# Mutating a nanobody against a CopG family regulator

The target is a CopG family transcriptional regulator from a Candidatus Lokiarchaeota archaeon.

Target sequence: MVEKEEETQKKRITVGLDDFDHKVVNKMAINRKLSLSEVVRTIVHQWIEYNPDLLKKNYDIDFKEITDELRQESYEISLDKSLKSFEKEIIKELPEFFELVESISTEDLADHFDVDTRVIKRIMFIHGKEIKKQGLNLKLKNNVIYKEMD

Starting nanobody, numbered sequentially along its chain: QVQLQESGGGLVQAGGSLRLTCALSERDSSIKSLGWFRQPPGKEREFVASLSLRIPWTHYTDSVKGRFTISRDNAENTLYLQMNSLKTEDTAVYYCAAGKRIIGIREEYFDYWGQGTQVTVSS

This is the structural model for those sequences.
């Protein structure tokens, strides 16, 4: 499992099934050697795929509009500059780290946190304000990160 | 998996010296820092000293600065703690530790631990 890389994740919802539906779904899962969630996901996908006219007529849902929304959201995600939770954890450790170390290469800092060097560069260039909120003024020059006195 | 074994502990009078040795059973390239911790009687384990295997960095807790020296023999895969001018408050079980982070002074940053060696400093 690649825990350090960002991957697109399936959206989750929680549903209760009455006893009859639950028995049917459970038997489908056993029969096909699938998990319950895989069976439910398949049922939902197939129903949506096979009912475009009903969705348009009864719910005013147009597949082209949904596709366009997803395309736009994918474009916005590729420009995503939001702070990730693992980046937040690294930033919280930086004050203590730089009390002990005056300077360090991006490669060694990445190795210290067991992340790709691109994560360190993203933190430095995209999330510099979050670092300053921790009371640090860090600079990157010639692949070396160091504290700058004000 | 690497195993750590401390030796060199014992009874010594205040003002004396001891040298602790920690043998690492094998080389493990994921190990990037080494350190010494100690547990005084009735107290929690505390940081003593550590060094990095990747950058020129050493660190000591304030109470041992100038008296203790941490060092490594890369050829013998061995960590040392030279303890001079010993005081009764240095009495503790001393633990060797190895970690996958480049530096560290906190217990949670060290992944492998020895079983400890007793150092007793009498007045």

All structures and binding outcomes here are computed predictions, and none has been measured.

## Round 1: G104->A/R106->G

Problem: Tell me what G104->A/R106->G in the binder does to predicted affinity for the target.

Solution: It raises it. In CDR3, R106 gives up its packing and salt bridge with target E96, while position 104 has no steady contact before or after. Elsewhere, binder I55 gains packing on target V101, and binder Y109 loses its hydrogen bond to target E93. These contacts do not readily explain the gain. The variant becomes our working design.

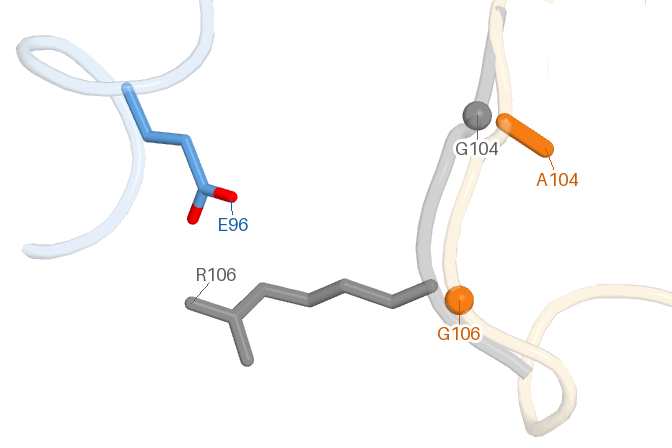
G104->A/R106->G near target E96, with old side chains gray, new ones orange and target residues blue. Here and below, any dashes link polar atoms that lie close in one sampled model; some don't hold up in repeat predictions, and the text doesn't count them.

## Round 2: K32->V/R54->S

Problem: Determine whether predicted binding rises after K32->V/R54->S.

Solution: No, it falls sharply, and the variant cannot be placed reliably. In the working design, K32 in CDR1 rests against target D111, and R54 in CDR2 forms salt bridges with target D108 and D111. Removing two positive charges beside this acidic patch is the likely cost.

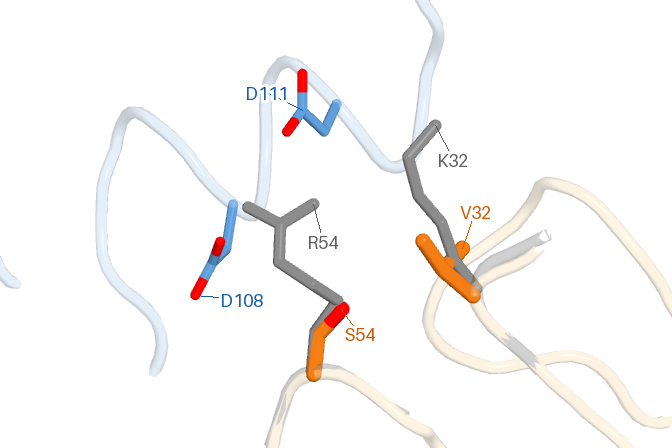
K32->V/R54->S laid onto the earlier pose, with target D108 and D111.

## Round 3: G106->K/D111->N

Problem: What happens to modelled affinity when G106->K/D111->N is introduced into the binder?

Solution: It rises, and we keep both mutations. K106 restores a salt bridge to target E96, while the binder's own position 111 makes no steady contact either way. Binder K32 gains a hydrogen bond to the backbone of target D111, and binder I102 gains packing on target D108, though binder I55 leaves target V101. The restored charge pair may help, but neither mutation is tested alone.

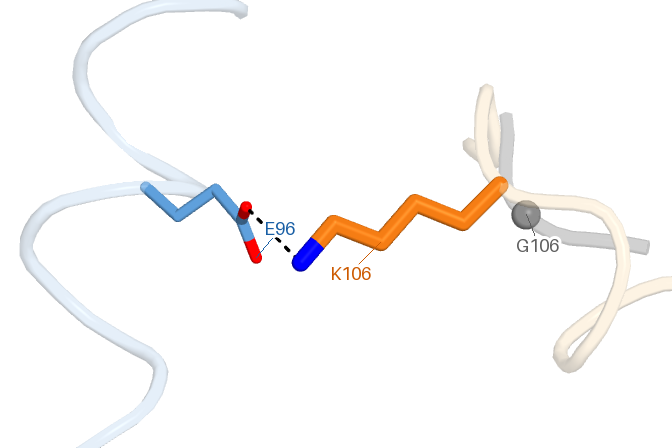
G106->K beside target E96.

## Round 4: R101->N/I102->N

Problem: Does R101->N/I102->N reduce the binder's predicted affinity?

Solution: Yes, greatly, and no dependable pose remains. In CDR3, R101 pairs with target E93 and lies against target H112 and F113. Its neighbour I102 packs against target D108, D111 and H112, and its backbone hydrogen-bonds to that histidine. Short, polar asparagines probably replace neither the charge nor the nonpolar surface.

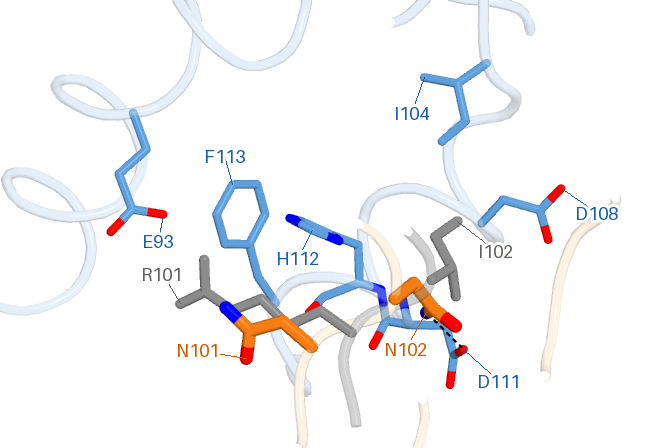
R101->N/I102->N among target E93, D108, D111, H112 and F113.

## Round 5: W57->Y

Problem: Tell me what W57->Y does to computed affinity.

Solution: It lowers it steeply, leaving the binder's placement uncertain. W57 in CDR2 both presses on target L100 and hydrogen-bonds to its backbone. Tyrosine is also aromatic and can donate a hydrogen bond, but its smaller ring and differently placed donor may be unable to do both jobs at once.

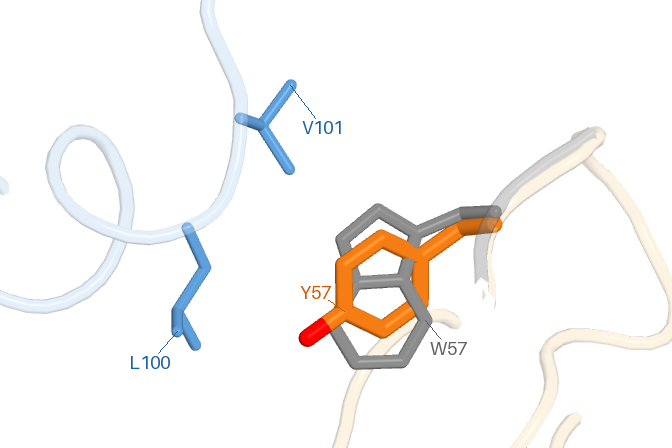
W57->Y beside target L100 and V101.

## Round 6: R54->S/I102->W

Problem: Determine whether modelled binding rises after R54->S/I102->W.

Solution: No, it drops a long way, with no trustworthy pose. Serine cannot keep the salt bridge from binder R54 to target D111, and tryptophan may be too large where I102 fits against target D108, D111 and H112. Either mutation could be responsible.

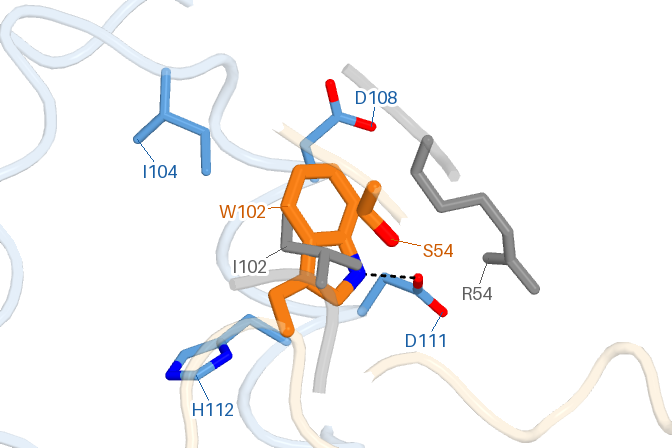
R54->S/I102->W with target I104, D108, D111 and H112.

## Round 7: I103->M/I105->Y

Problem: What happens to predicted affinity when the binder takes I103->M/I105->Y?

Solution: It falls heavily, and the complex is no longer modelled with confidence. Binder I103 covers the hydrophobic target residues F97, L100 and V101, and binder I105 also meets L100. Both replacements keep nonpolar surface, so the trouble may be shape, though we cannot say at which position.

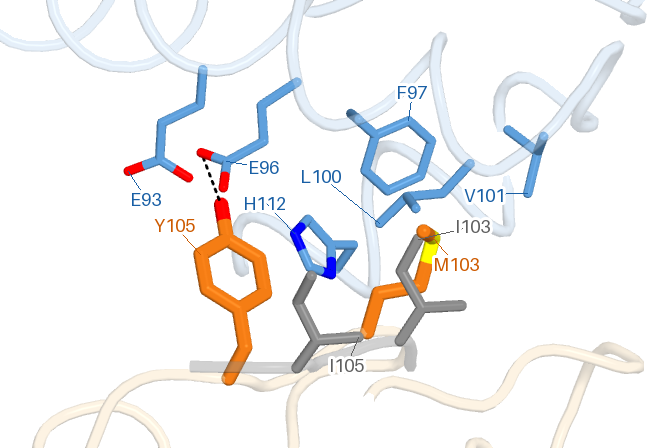
I103->M/I105->Y near target F97, L100 and V101.

## Round 8: R101->A

Problem: Does R101->A reduce the binder's expected affinity?

Solution: Yes, it decreases. Alanine loses the salt bridge to target E93 and the packing on target F113, and only grazes target H112. Binder R54 gains a salt bridge to target D108, but binder I102 loses its packing there and binder K32 its hydrogen bond. Arginine's charge and length both seem useful, so R101 stays.

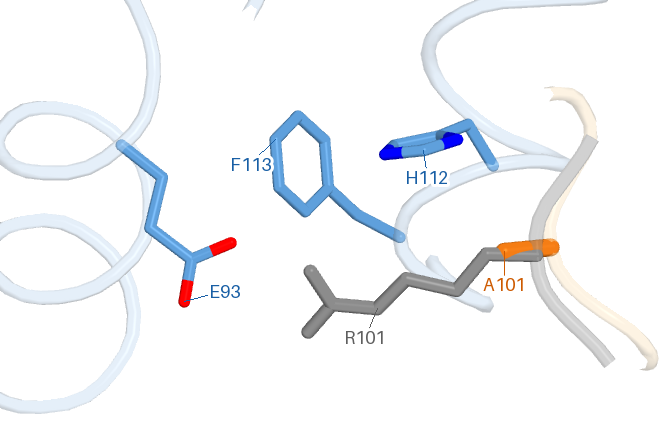
R101->A with target E93, H112 and F113.

## Round 9: R54->N/Y109->L

Problem: Tell me what R54->N/Y109->L does to modelled affinity.

Solution: It lowers it greatly. Binder position 54 trades a salt bridge with target D111 for a hydrogen bond, and position 109 loses its faint contact with target E93. Binder K32 also loses its hydrogen bond to the target backbone. The weaker pairing at 54 is a plausible cause, though a second mutation again clouds the answer.

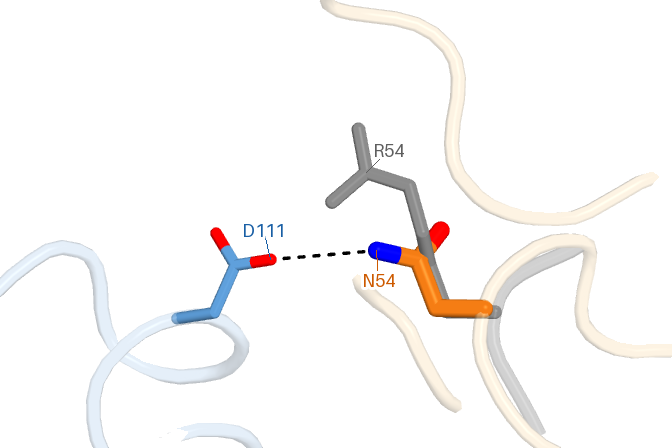
R54->N beside target D111.

## Round 10: I103->S/I105->V

Problem: Determine whether computed binding rises after I103->S/I105->V.

Solution: No, it falls sharply, and no reliable pose emerges. Serine puts a small polar group where I103 covers target F97, L100 and V101, while valine shortens the other side chain touching L100. Together they probably leave this hydrophobic patch poorly covered.

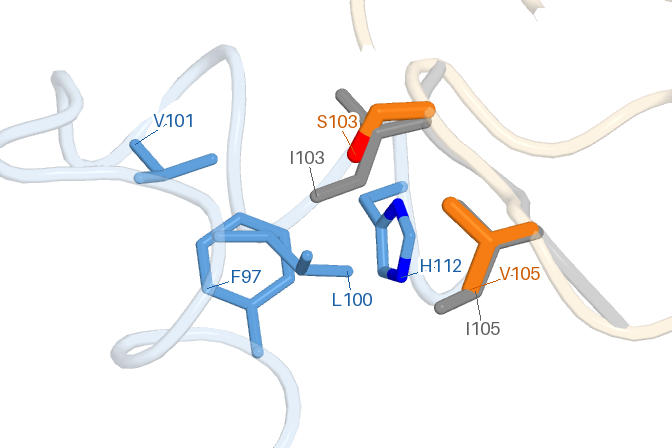
I103->S/I105->V laid onto the earlier pose, with target F97, L100, V101 and H112.

## Round 11: W57->Y/I105->R

Problem: What happens to expected affinity when W57->Y/I105->R enters the binder?

Solution: It falls steeply, and the binding geometry becomes uncertain. Both original residues lean on target L100, and W57 also hydrogen-bonds to its backbone. W57->Y alone already gives a large loss, so we learn little about arginine at 105.

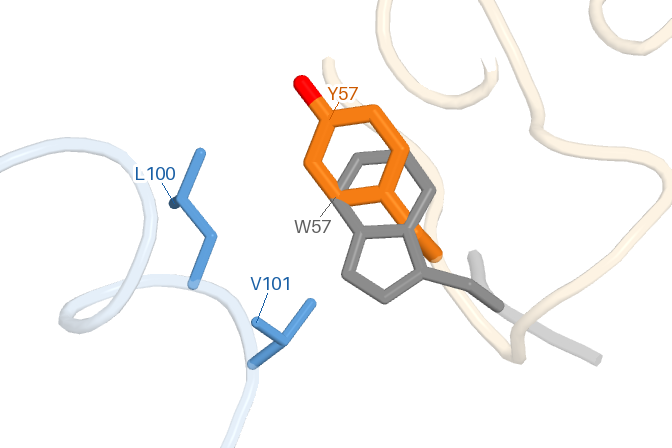
W57->Y with target L100 and V101.

## Round 12: R101->Y/I102->R

Problem: Does R101->Y/I102->R reduce the binder's modelled affinity?

Solution: Yes, severely, with no credible placement. Tyrosine cannot keep the salt bridge to target E93, and arginine replaces the compact isoleucine against target D108, D111 and H112. Nearby acids might seem to invite that arginine, but shifting the charge along CDR3 apparently cannot make up for the original contacts.

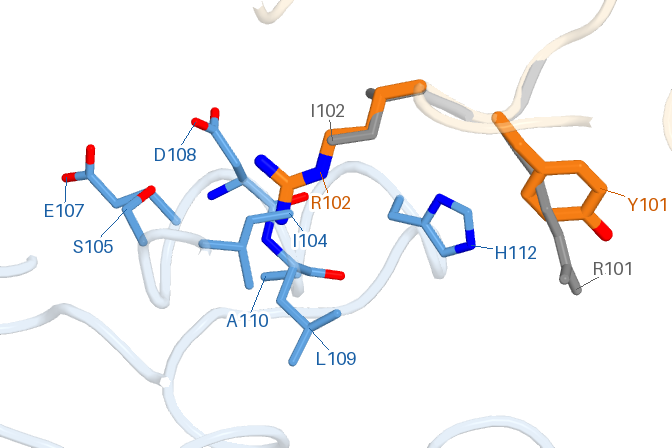
R101->Y/I102->R laid onto the earlier pose, near target I104, E107, D108 and H112.

## Round 13: I102->F

Problem: Tell me what I102->F does to predicted affinity.

Solution: It lowers it greatly, and the pose becomes unreliable. This time binder position 102 changes alone. Phenylalanine is hydrophobic too, so the space against target D108, D111 and H112 seems to need isoleucine's smaller, branched shape. A ring might also displace the backbone hydrogen bond to H112.

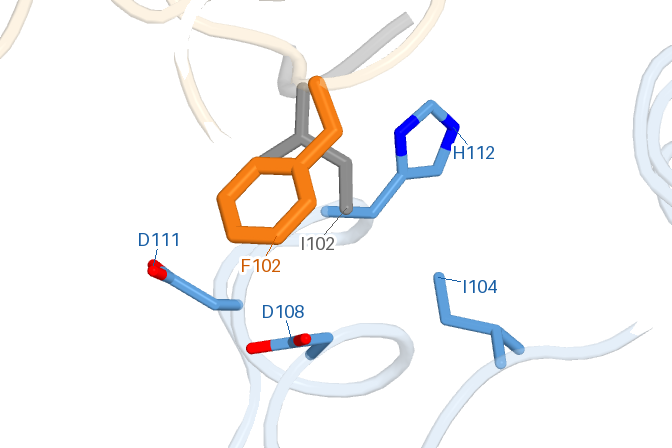
I102->F among target I104, D108, D111 and H112.

## Round 14: Y109->R

Problem: Determine whether expected binding rises after Y109->R.

Solution: Yes, it rises. In CDR3, tyrosine only brushes target E93, whereas arginine forms salt bridges with both target E93 and E96. These glutamates sit about a helical turn apart, within reach of one broad guanidinium group. That pairing probably outweighs binder I103 losing contact with target V101. R109 joins the working design.

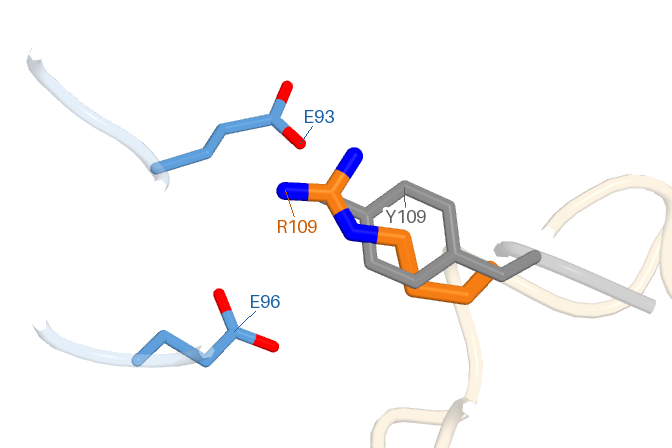
Y109->R beside target E93 and E96.

## Round 15: I105->S

Problem: What happens to computed affinity when I105->S is introduced?

Solution: It rises, and we carry the mutation forward. Binder I105 packs against target L100, which serine hardly reaches, but binder I103 regains its contact with target V101. Perhaps a smaller neighbour lets I103 settle more fully. Isoleucine at 105 therefore looks dispensable, which casts suspicion on position 103 in rounds 7 and 10.

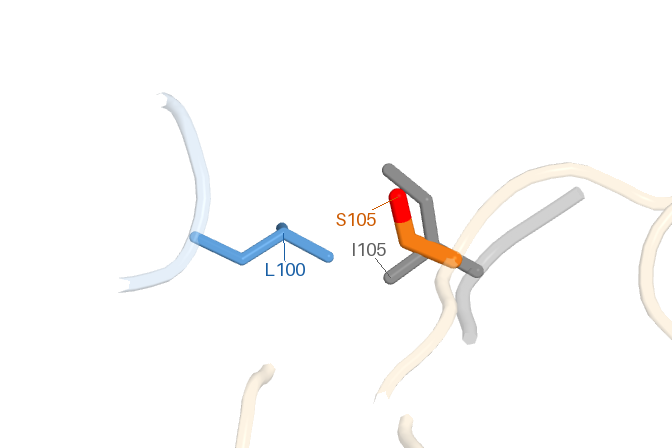
I105->S beside target L100.

## Round 16: R109->K

Problem: Does R109->K reduce the binder's predicted affinity?

Solution: Yes, it decreases. Arginine packs against and forms salt bridges with target E93 and E96, while lysine keeps only the bridge to E93. Binder K106 picks up a bridge to target E96 and binder R101 gains packing on target F113, apparently without compensating. The guanidinium shape seems to matter beyond charge, so we keep R109.

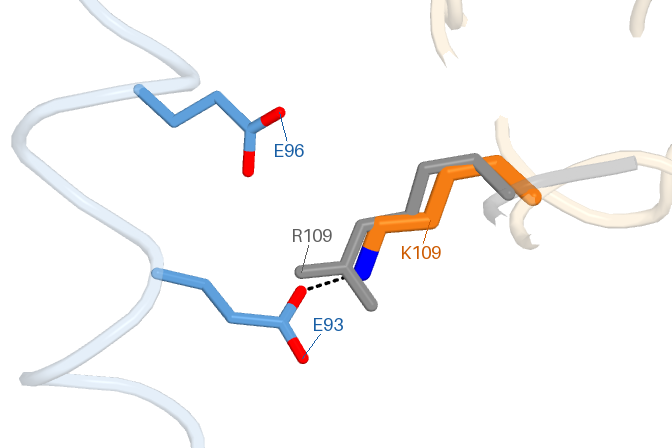
R109->K with target E93 and E96.

## Round 17: I103->Y

Problem: Tell me what I103->Y does to expected affinity.

Solution: It lowers it sharply, leaving no convincing pose. Tyrosine brings a rigid ring and a hydroxyl to where binder I103 nestles against target F97, L100 and V101. Together with the paired methionine and serine variants, this suggests a need for closely fitting aliphatic shape. I103 stays.

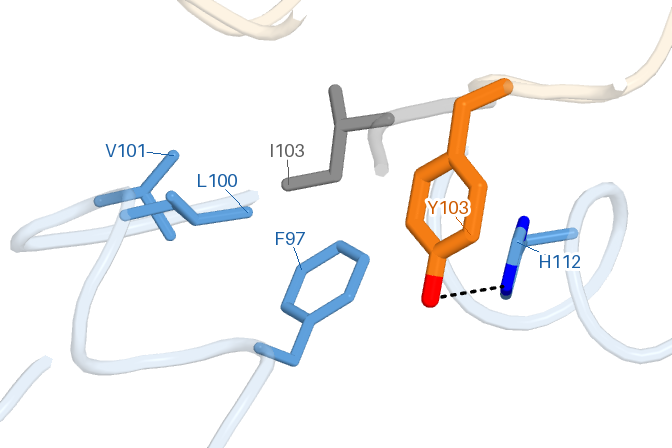
I103->Y among target F97, L100, V101 and H112.

## What this target wants from a binder

The best design comes from round 15 and is predicted to bind far better than the starting nanobody. Its net mutations are G104->A/I105->S/R106->K/Y109->R/D111->N.

Final sequence: QVQLQESGGGLVQAGGSLRLTCALSERDSSIKSLGWFRQPPGKEREFVASLSLRIPWTHYTDSVKGRFTISRDNAENTLYLQMNSLKTEDTAVYYCAAGKRIIASKEERFNYWGQGTQVTVSS

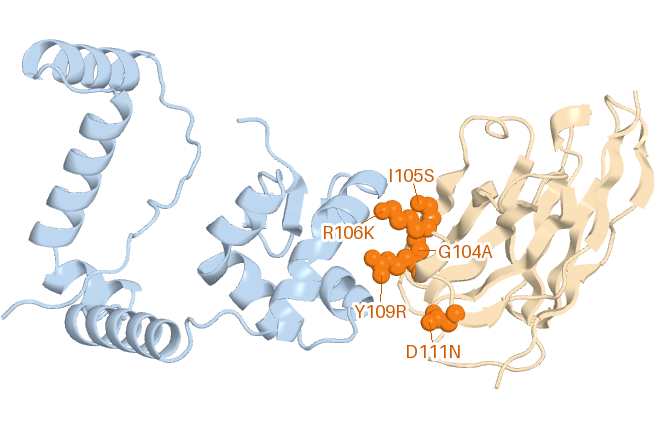
The whole final complex, with the target pale blue, the binder pale orange and side chains that differ from the start as orange spheres.

The predictions favor close nonpolar packing flanked by positive charges. At the target's F97, L100 and V101, they favor branched I103 and the indole of W57, with binder H59 also resting on L100. Against target D108, D111 and H112, they favor compact I102.

For target E93 and E96, the preferred partners are arginines: binder R101 pairs with E93, and R109 spans both. Binder K106 also lies against E96, although binder E108 leaves a like charge nearby. Binder K32 and R54 pair with target D111 and look worth keeping positive, though that evidence comes only from double mutations.

The predictions argue against aromatic rings at binder positions 102 and 103, tyrosine at 57, alanine at 101 and lysine in place of arginine at 109. At 105, they prefer a small serine to isoleucine, even at the price of some direct packing.